Interviewer: The target is the DUF2513 domain-containing protein from Macrococcus caseolyticus: MQLKPDCVRQLLLAIEEQLNFNELKTVTDLKLDDSFALDDYLYSTKKLNEAGFINAKKLHGDGEIFDYYIVDMTFEGHEYLETIRSPKAWNFAKEKAADLGSFSLKTLGTIAQGYIETYIKGLF

The starting nanobody, numbered sequentially, is: EVQLVESGGGLVQAGESLRLSCAASGSLTLDSIMGWYRQPPGKQREGVAAILPGGTAYYAESVKGRFAISKANAKNTVYLQMNSLRPEDTAVYYCKVGDFDEGYWGQGTQVTVSS

In silico complex, binder last:
């Protein structure tokens, strides 16, 4: 199953906006963009947890994962979201990643951060 | 409809401090890059400080260590704390809210630092 960068970004934004401190919500409790299937969001949750960007606990029954509890976003998750938050930086990163032939989250974050840093340096 | 209102400018002596405020109204949220710019007399407008939505701040070398940008999301307001002011800090200070080449500018507030 392919990890979809736009699904990852939407999920991180939704977690930040909708999950309060000391609150526990499942992926299905979140109000998410319907342009992605639930399986895309569940897969993104699994991978973000593996990457250490969120803390999540899987919910499974009948031999399948049907949801995740989202505990919180980690410091590394917040730092990553900051690099990809700007729609302009994100769109630039996706265009450049297509030219490089890599849509990995690390590549996208590095390109987006470089775009922001170049803009900021141009202010001064 | 977005409106930015700067306040806190004035006349001060070198070494003193000022705190500029920029209150945003309308549908504007603090999920954009926010910044302070200044236009010294007879010079082009230059960037002073910028803050990302998550709170990371950047500064021009000429103000680093003396100025601090911050925001209060609950008040929809961005601040510039200016310490150890120098005559060369004399300028009209502008607030900007918005990503990159897009965004909204305030009308400016005069800061004058006498020796």

Every structure and binding outcome here is predicted by computation, and none is measured.

The first mutant is Y58R+Y59H+F100Y. What do the old residues touch, and how does it fare?

Designer: Binder Y58 rests on target I120 and F124, Y59 grazes F124, and F100 lies against target S86, K88, Y115, I116 and Y119. The mutant scores below the start and has no reliable pose, so the cause is unclear. The start remains our template, the best design so far.

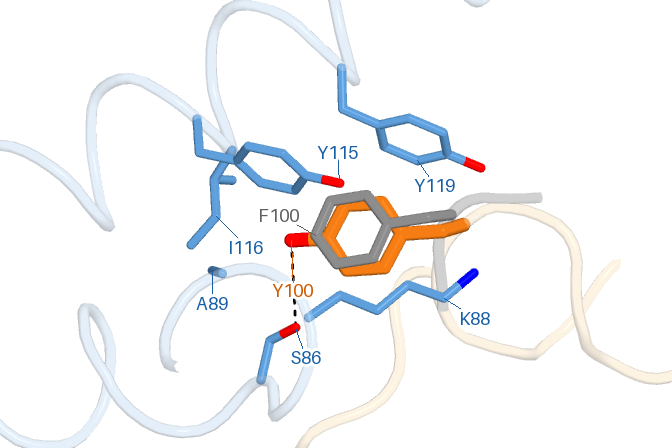
F100Y beside target Y115, I116 and Y119, with the old side chain gray, the new one orange and target residues blue. In every panel, a dashed line is a polar contact in that particular model; the description keeps to bonds found in a majority of the models.

Interviewer: What about G54L, where glycine's backbone hydrogen-bonds to target E82?

Designer: It ranks about level, so the template stays. Leucine meets target H78 and E82, while binder L52 loses target I116. Gain and loss may cancel.

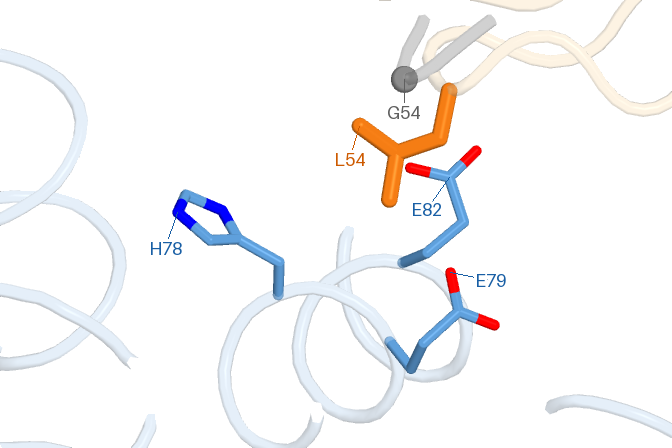
G54L beside target H78, E79 and E82.

Interviewer: And A50P+F100W+D101E?

Designer: Binder A50 only brushes target I120, L123 and F124, F100 sits between target S86 and Y119, and D101 grazes Y119. This mutant is superior by the score and becomes the template. Proline packs against all three hydrophobic residues, tryptophan keeps phenylalanine's neighbours and hydrogen-bonds to target S86, and E101 has no steady partner. Binder L30 and D31 gain contacts, while P53, G54 and K96 lose some. Fuller packing probably helps, though no substitution is isolated.

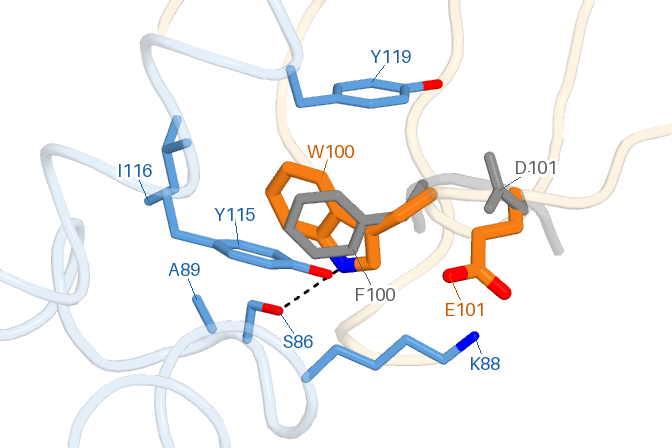
F100W+D101E near target S86, K88, Y115 and Y119.

Interviewer: How does P50L+T56V+Y59D compare?

Designer: Binder P50 sits on that hydrophobic patch, T56 hydrogen-bonds to target E82, and Y59 skims target F124. The mutant ranks far worse and cannot be placed confidently. Leucine may crowd the patch, and valine lacks threonine's hydrogen-bonding hydroxyl.

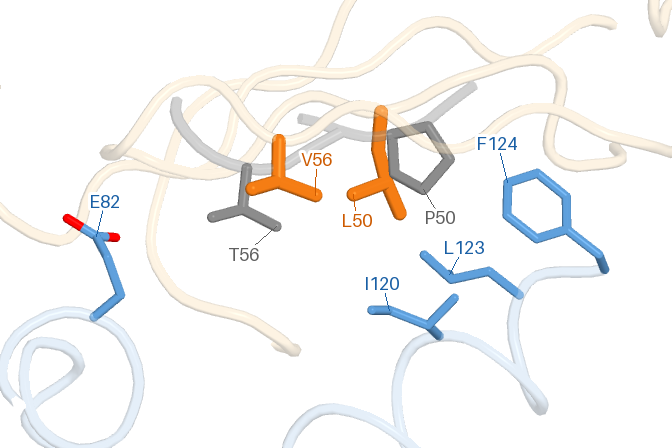
P50L+T56V with target E82, I120, L123 and F124.

Interviewer: Binder L30 leans on target R85 and P87. What does L30Y do?

Designer: It scores below the template. Tyrosine only grazes target E16 and R85. Binder D31 gains target R85 but loses S86 and P87, so disturbing this neighbour may be part of the cost.

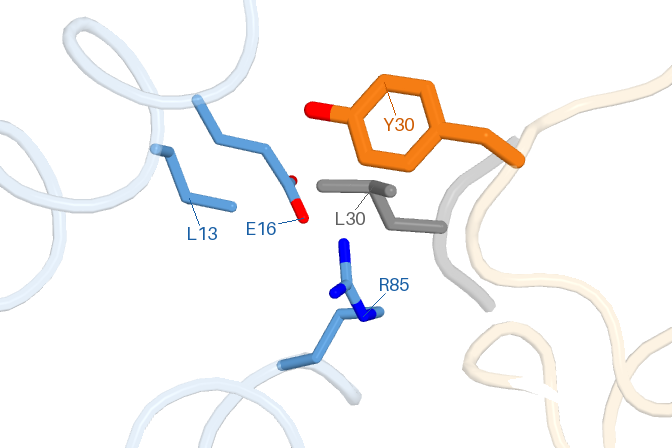
L30Y near target L13, E16 and R85, with the old binder laid onto the new pose.

Interviewer: And L30K, replacing the same leucine?

Designer: That is inferior by the score. Lysine forms a salt bridge with target E17, and binder E101 forms one with target K88, but binder D31 loses its hydrogen bonds to target S86 and K88. The new charge pairs apparently fail to compensate.

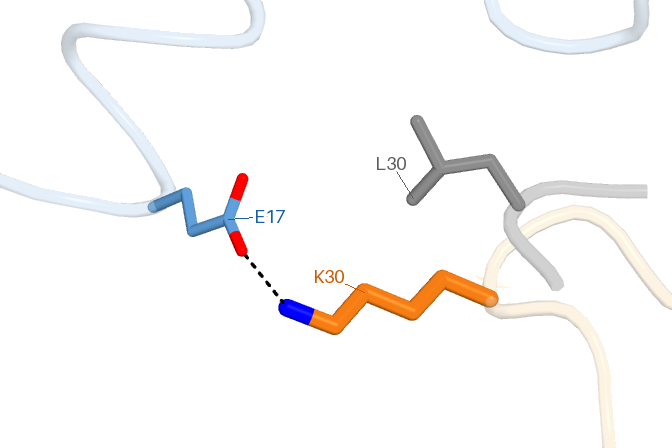
L30K beside target E17, with the old binder laid onto the new pose.

Interviewer: What about L30I at that R85 and P87 contact?

Designer: It ranks worse, with no dependable pose. Isoleucine branches closer to the backbone, which might strain the loop.

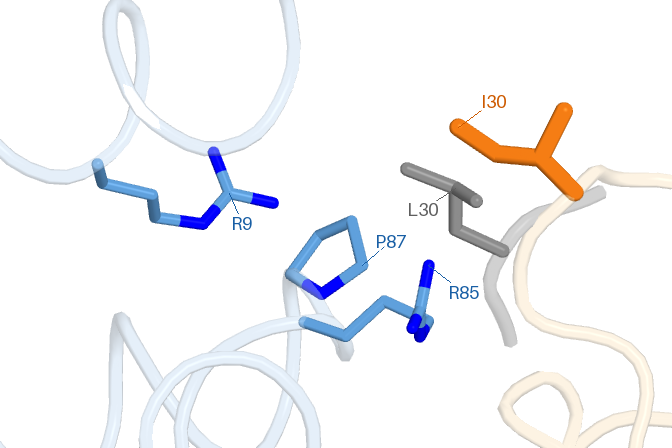
L30I near target R9, R85 and P87, laid onto the earlier design's pose.

Interviewer: How does P50I do against target I120, L123 and F124?

Designer: It scores far below the template, and its placement is uncertain. Isoleucine is hydrophobic too, so the site probably depends on proline's compact shape or backbone constraint.

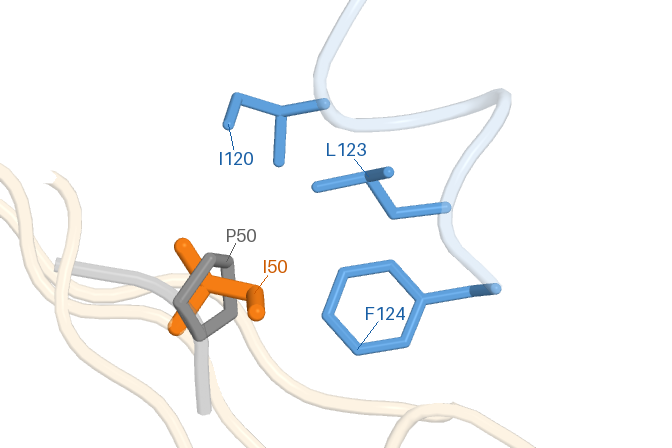
P50I beside target I120, L123 and F124.

Interviewer: What happens with D31T+Y58I+W100D?

Designer: Binder D31 hydrogen-bonds to target S86 and the K88 backbone, Y58 covers target I120 and F124, and W100 lies among target S86, K88, Y115, I116 and Y119. The mutant is far inferior by the score. No reliable pose emerges, but removing two aromatic side chains plausibly strips away much of the packing.

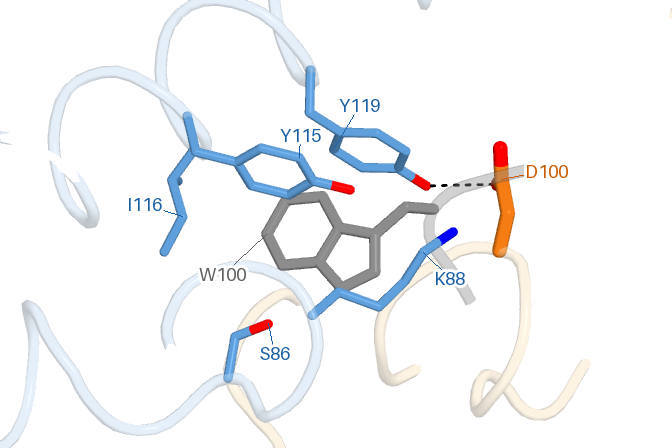
W100D among target S86, K88, Y115, I116 and Y119.

Interviewer: Binder I33 touches target Y119. What about I33V?

Designer: It ranks worse. Valine still touches Y119, so the contacts don't explain the drop, though being a methyl group shorter could loosen the fit.

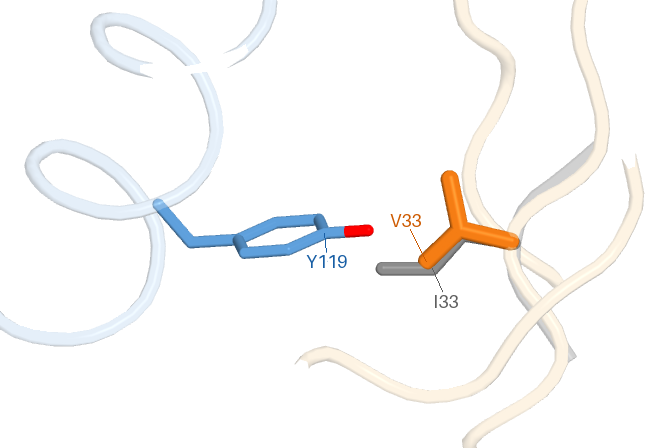
I33V beside target Y119.

Interviewer: And I33V+P53R+G55A?

Designer: Besides I33 on target Y119, this changes P53 and G55, which brush target R85 and E82 respectively. It scores far below the template, without a trustworthy pose. Valine already costs something alone, and the new arginine may repel target R85.

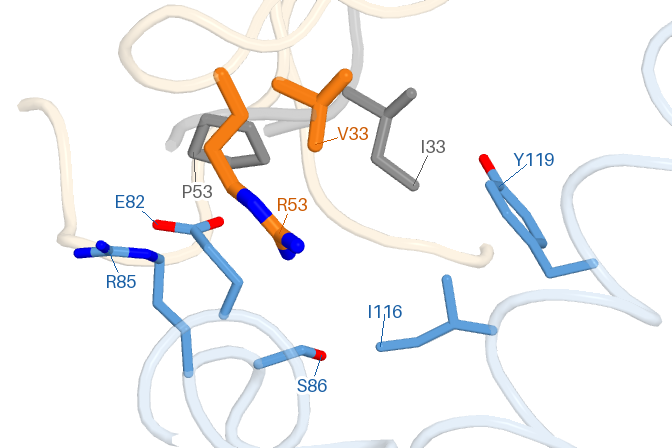
P53R+I33V near target E82, R85 and Y119.

Interviewer: Binder G98 has no steady target contact. What does G98D do?

Designer: It ranks better and becomes the template. Aspartate packs against target Y119 and hydrogen-bonds to it, probably giving that tyrosine a useful polar partner. Binder I33, P53 and G54 gain contacts with target L123, R85 and E82 respectively, although binder L30 loses its packing and D31 its bond to target S86.

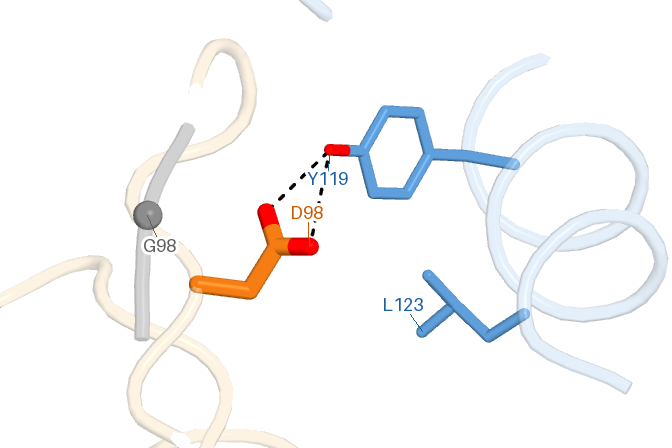
G98D beside target Y119 and L123.

Interviewer: How about P50F+L52W+E101D?

Designer: Binder P50 covers the hydrophobic patch, L52 touches target E82 and I116, and E101 pairs with target K88. The mutant ranks far worse. Phenylalanine misses target I120, tryptophan lies on I116 and I120, and the shorter aspartate loses the salt bridge. Binder G55 and T56 lose hydrogen bonds to target E82, suggesting that the bulky rings displace their loop.

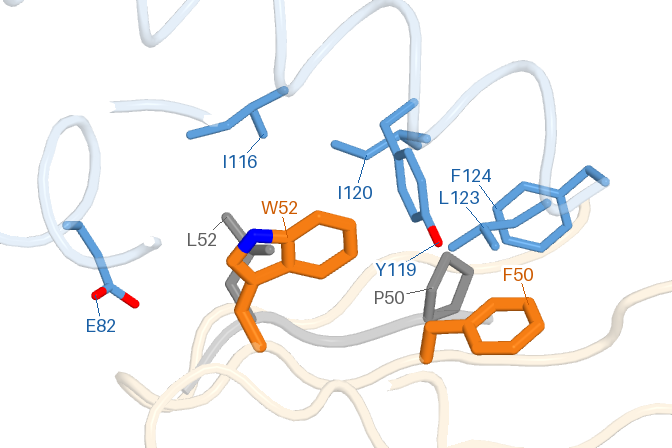
L52W+P50F near target E82, I116, I120, L123 and F124.

Interviewer: And L30I+I33D+G55Q?

Designer: Binder L30 now only grazes target R85, I33 rests on target Y119 and L123, and G55's backbone bonds to target E82. The score falls far below the template's, and the pose is unresolved. A charge at the hydrophobic contact of position 33 is one plausible cause.

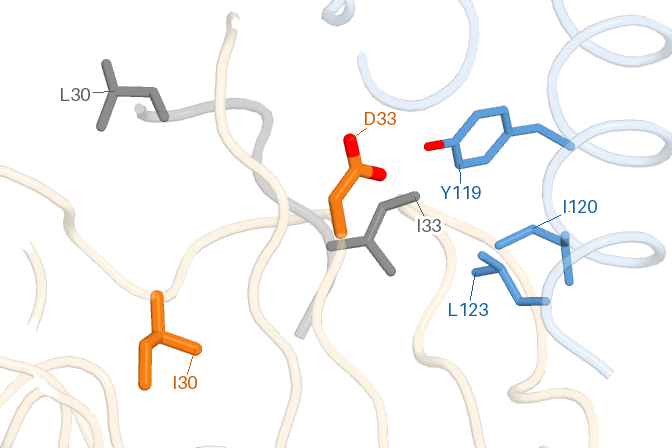
I33D+L30I with target Y119, I120 and L123, laid onto the earlier design's pose.

Interviewer: What does L30Y+P53V+E102L give?

Designer: Binder L30 brushes target R85, P53 packs against it, and E102 has no stable partner. This mutant scores above the template and replaces it. Tyrosine hydrogen-bonds to target R9 and lies on R85 and P87, valine keeps R85, and leucine makes no steady contact. Binder D31 regains its bond to target S86, while L52 loses target I116 and E101 loses packing on target K88. L30Y alone ranks worse on the earlier template, so tyrosine's fit may depend on binder D98 or the accompanying substitutions.

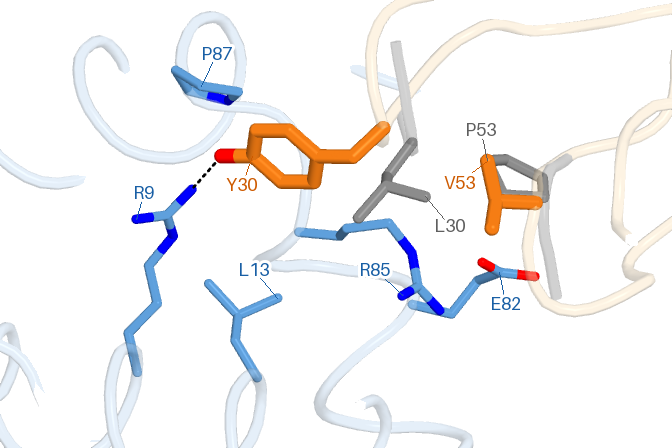
L30Y+P53V near target R9, R85 and P87.

Interviewer: How does D31K+G54K+G55N fare?

Designer: Binder D31 touches target R85, S86 and P87, and both glycine backbones bond to target E82. The mutant is far inferior by the score and lacks a credible pose. Lysine at 31 may repel target R85, and replacing both glycines may distort their turn.

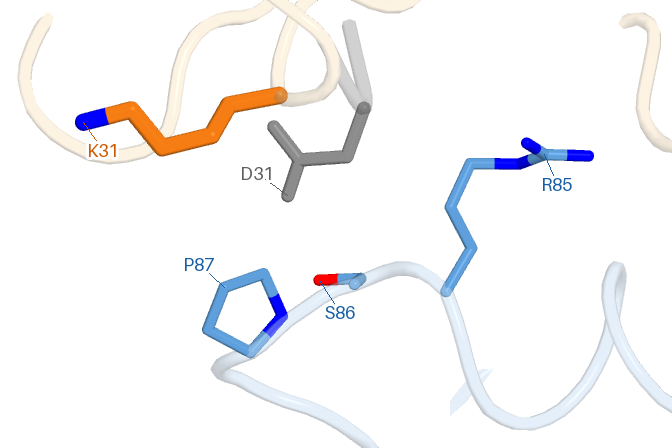
D31K near target R85, S86 and P87, laid onto the earlier design's pose.

Interviewer: And I33L+G54H+Y59Q?

Designer: Binder I33 meets target Y119 and L123, G54 bonds to target E82, and Y59 skims target F124. It ranks far worse, with no reliable contacts to explain why. Position 54 tolerates leucine in the starting design, so losing that glycine need not be the cause.

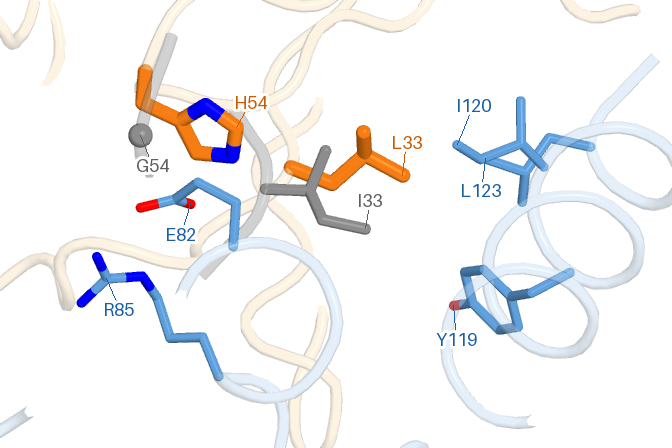
I33L+G54H near target E82, R85, Y119 and L123.

Interviewer: Binder L52 lies against target E82. What about L52I?

Designer: That alone scores far below the template, and no firm pose is predicted. The two side chains are the same size, so branching next to the backbone probably fits this loop poorly.

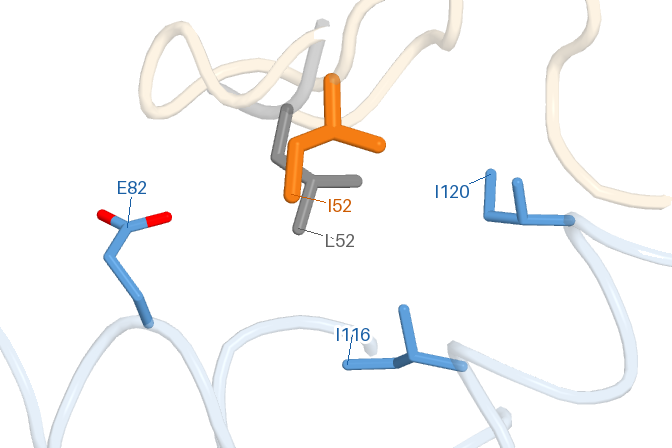
L52I near target E82, I116 and I120.

Interviewer: And P50A, where proline touches target I120, L123 and F124?

Designer: Reverting to alanine ranks worse. It keeps only F124. Binder I33 loses target L123, which binder D98 picks up, and D31 loses target P87. This isolates a contribution from proline, probably through filling the patch more completely.

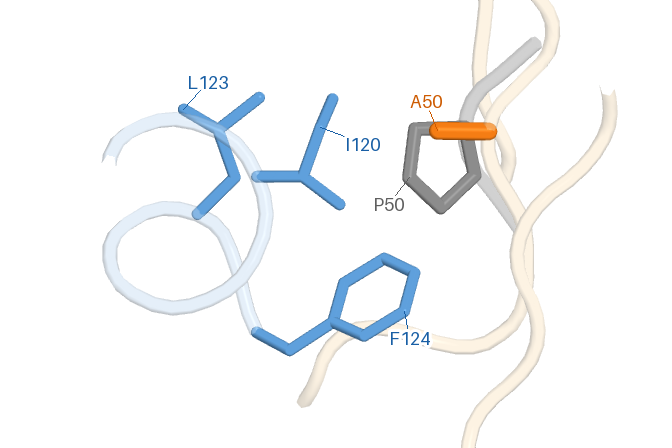
P50A beside target I120, L123 and F124.

Interviewer: Which design is best overall?

Designer: The one carrying L30Y+A50P+P53V+G98D+F100W+D101E+E102L. It ranks far better than the start, with a confidently predicted interface: EVQLVESGGGLVQAGESLRLSCAASGSLTYDSIMGWYRQPPGKQREGVAPILVGGTAYYAESVKGRFAISKANAKNTVYLQMNSLRPEDTAVYYCKVDDWELGYWGQGTQVTVSS

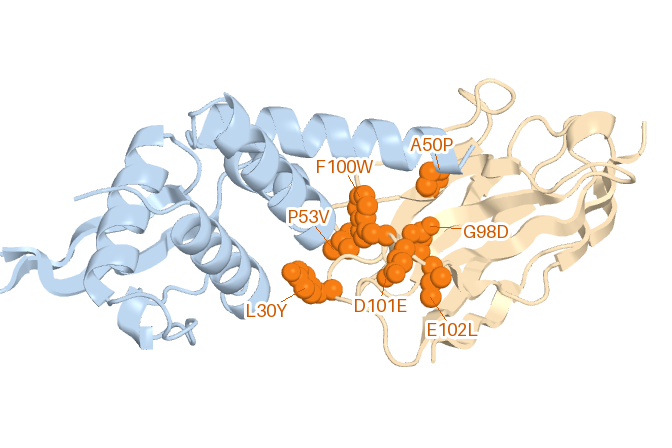
The whole final complex, with the target pale blue, the binder pale orange and side chains that differ from the start as orange spheres.

Interviewer: What does this target want from a binder?

Designer: The predictions favor closely fitted hydrophobic cover for target I120, L123 and F124, supplied by binder P50 together with I33, Y37, Y58 and A60. They favor a large aromatic at binder 100 against target Y115, I116 and Y119, with aspartate at binder 98 hydrogen-bonding to Y119.

Polar contacts surround that core. Binder G54, G55 and T56 hydrogen-bond to target E82, with binder L52 packed alongside. Binder D31 bonds to target S86, and E101 pairs with target K88. Tyrosine at binder 30 can reach target R9, but is favored only in combination.

The predictions disfavor bulkier residues or alanine at binder 50, isoleucine at 52 and valine at 33. Less certainly, since the evidence comes from combined substitutions, they argue against charges at 33, 58 or 100 and positive side chains near target R85.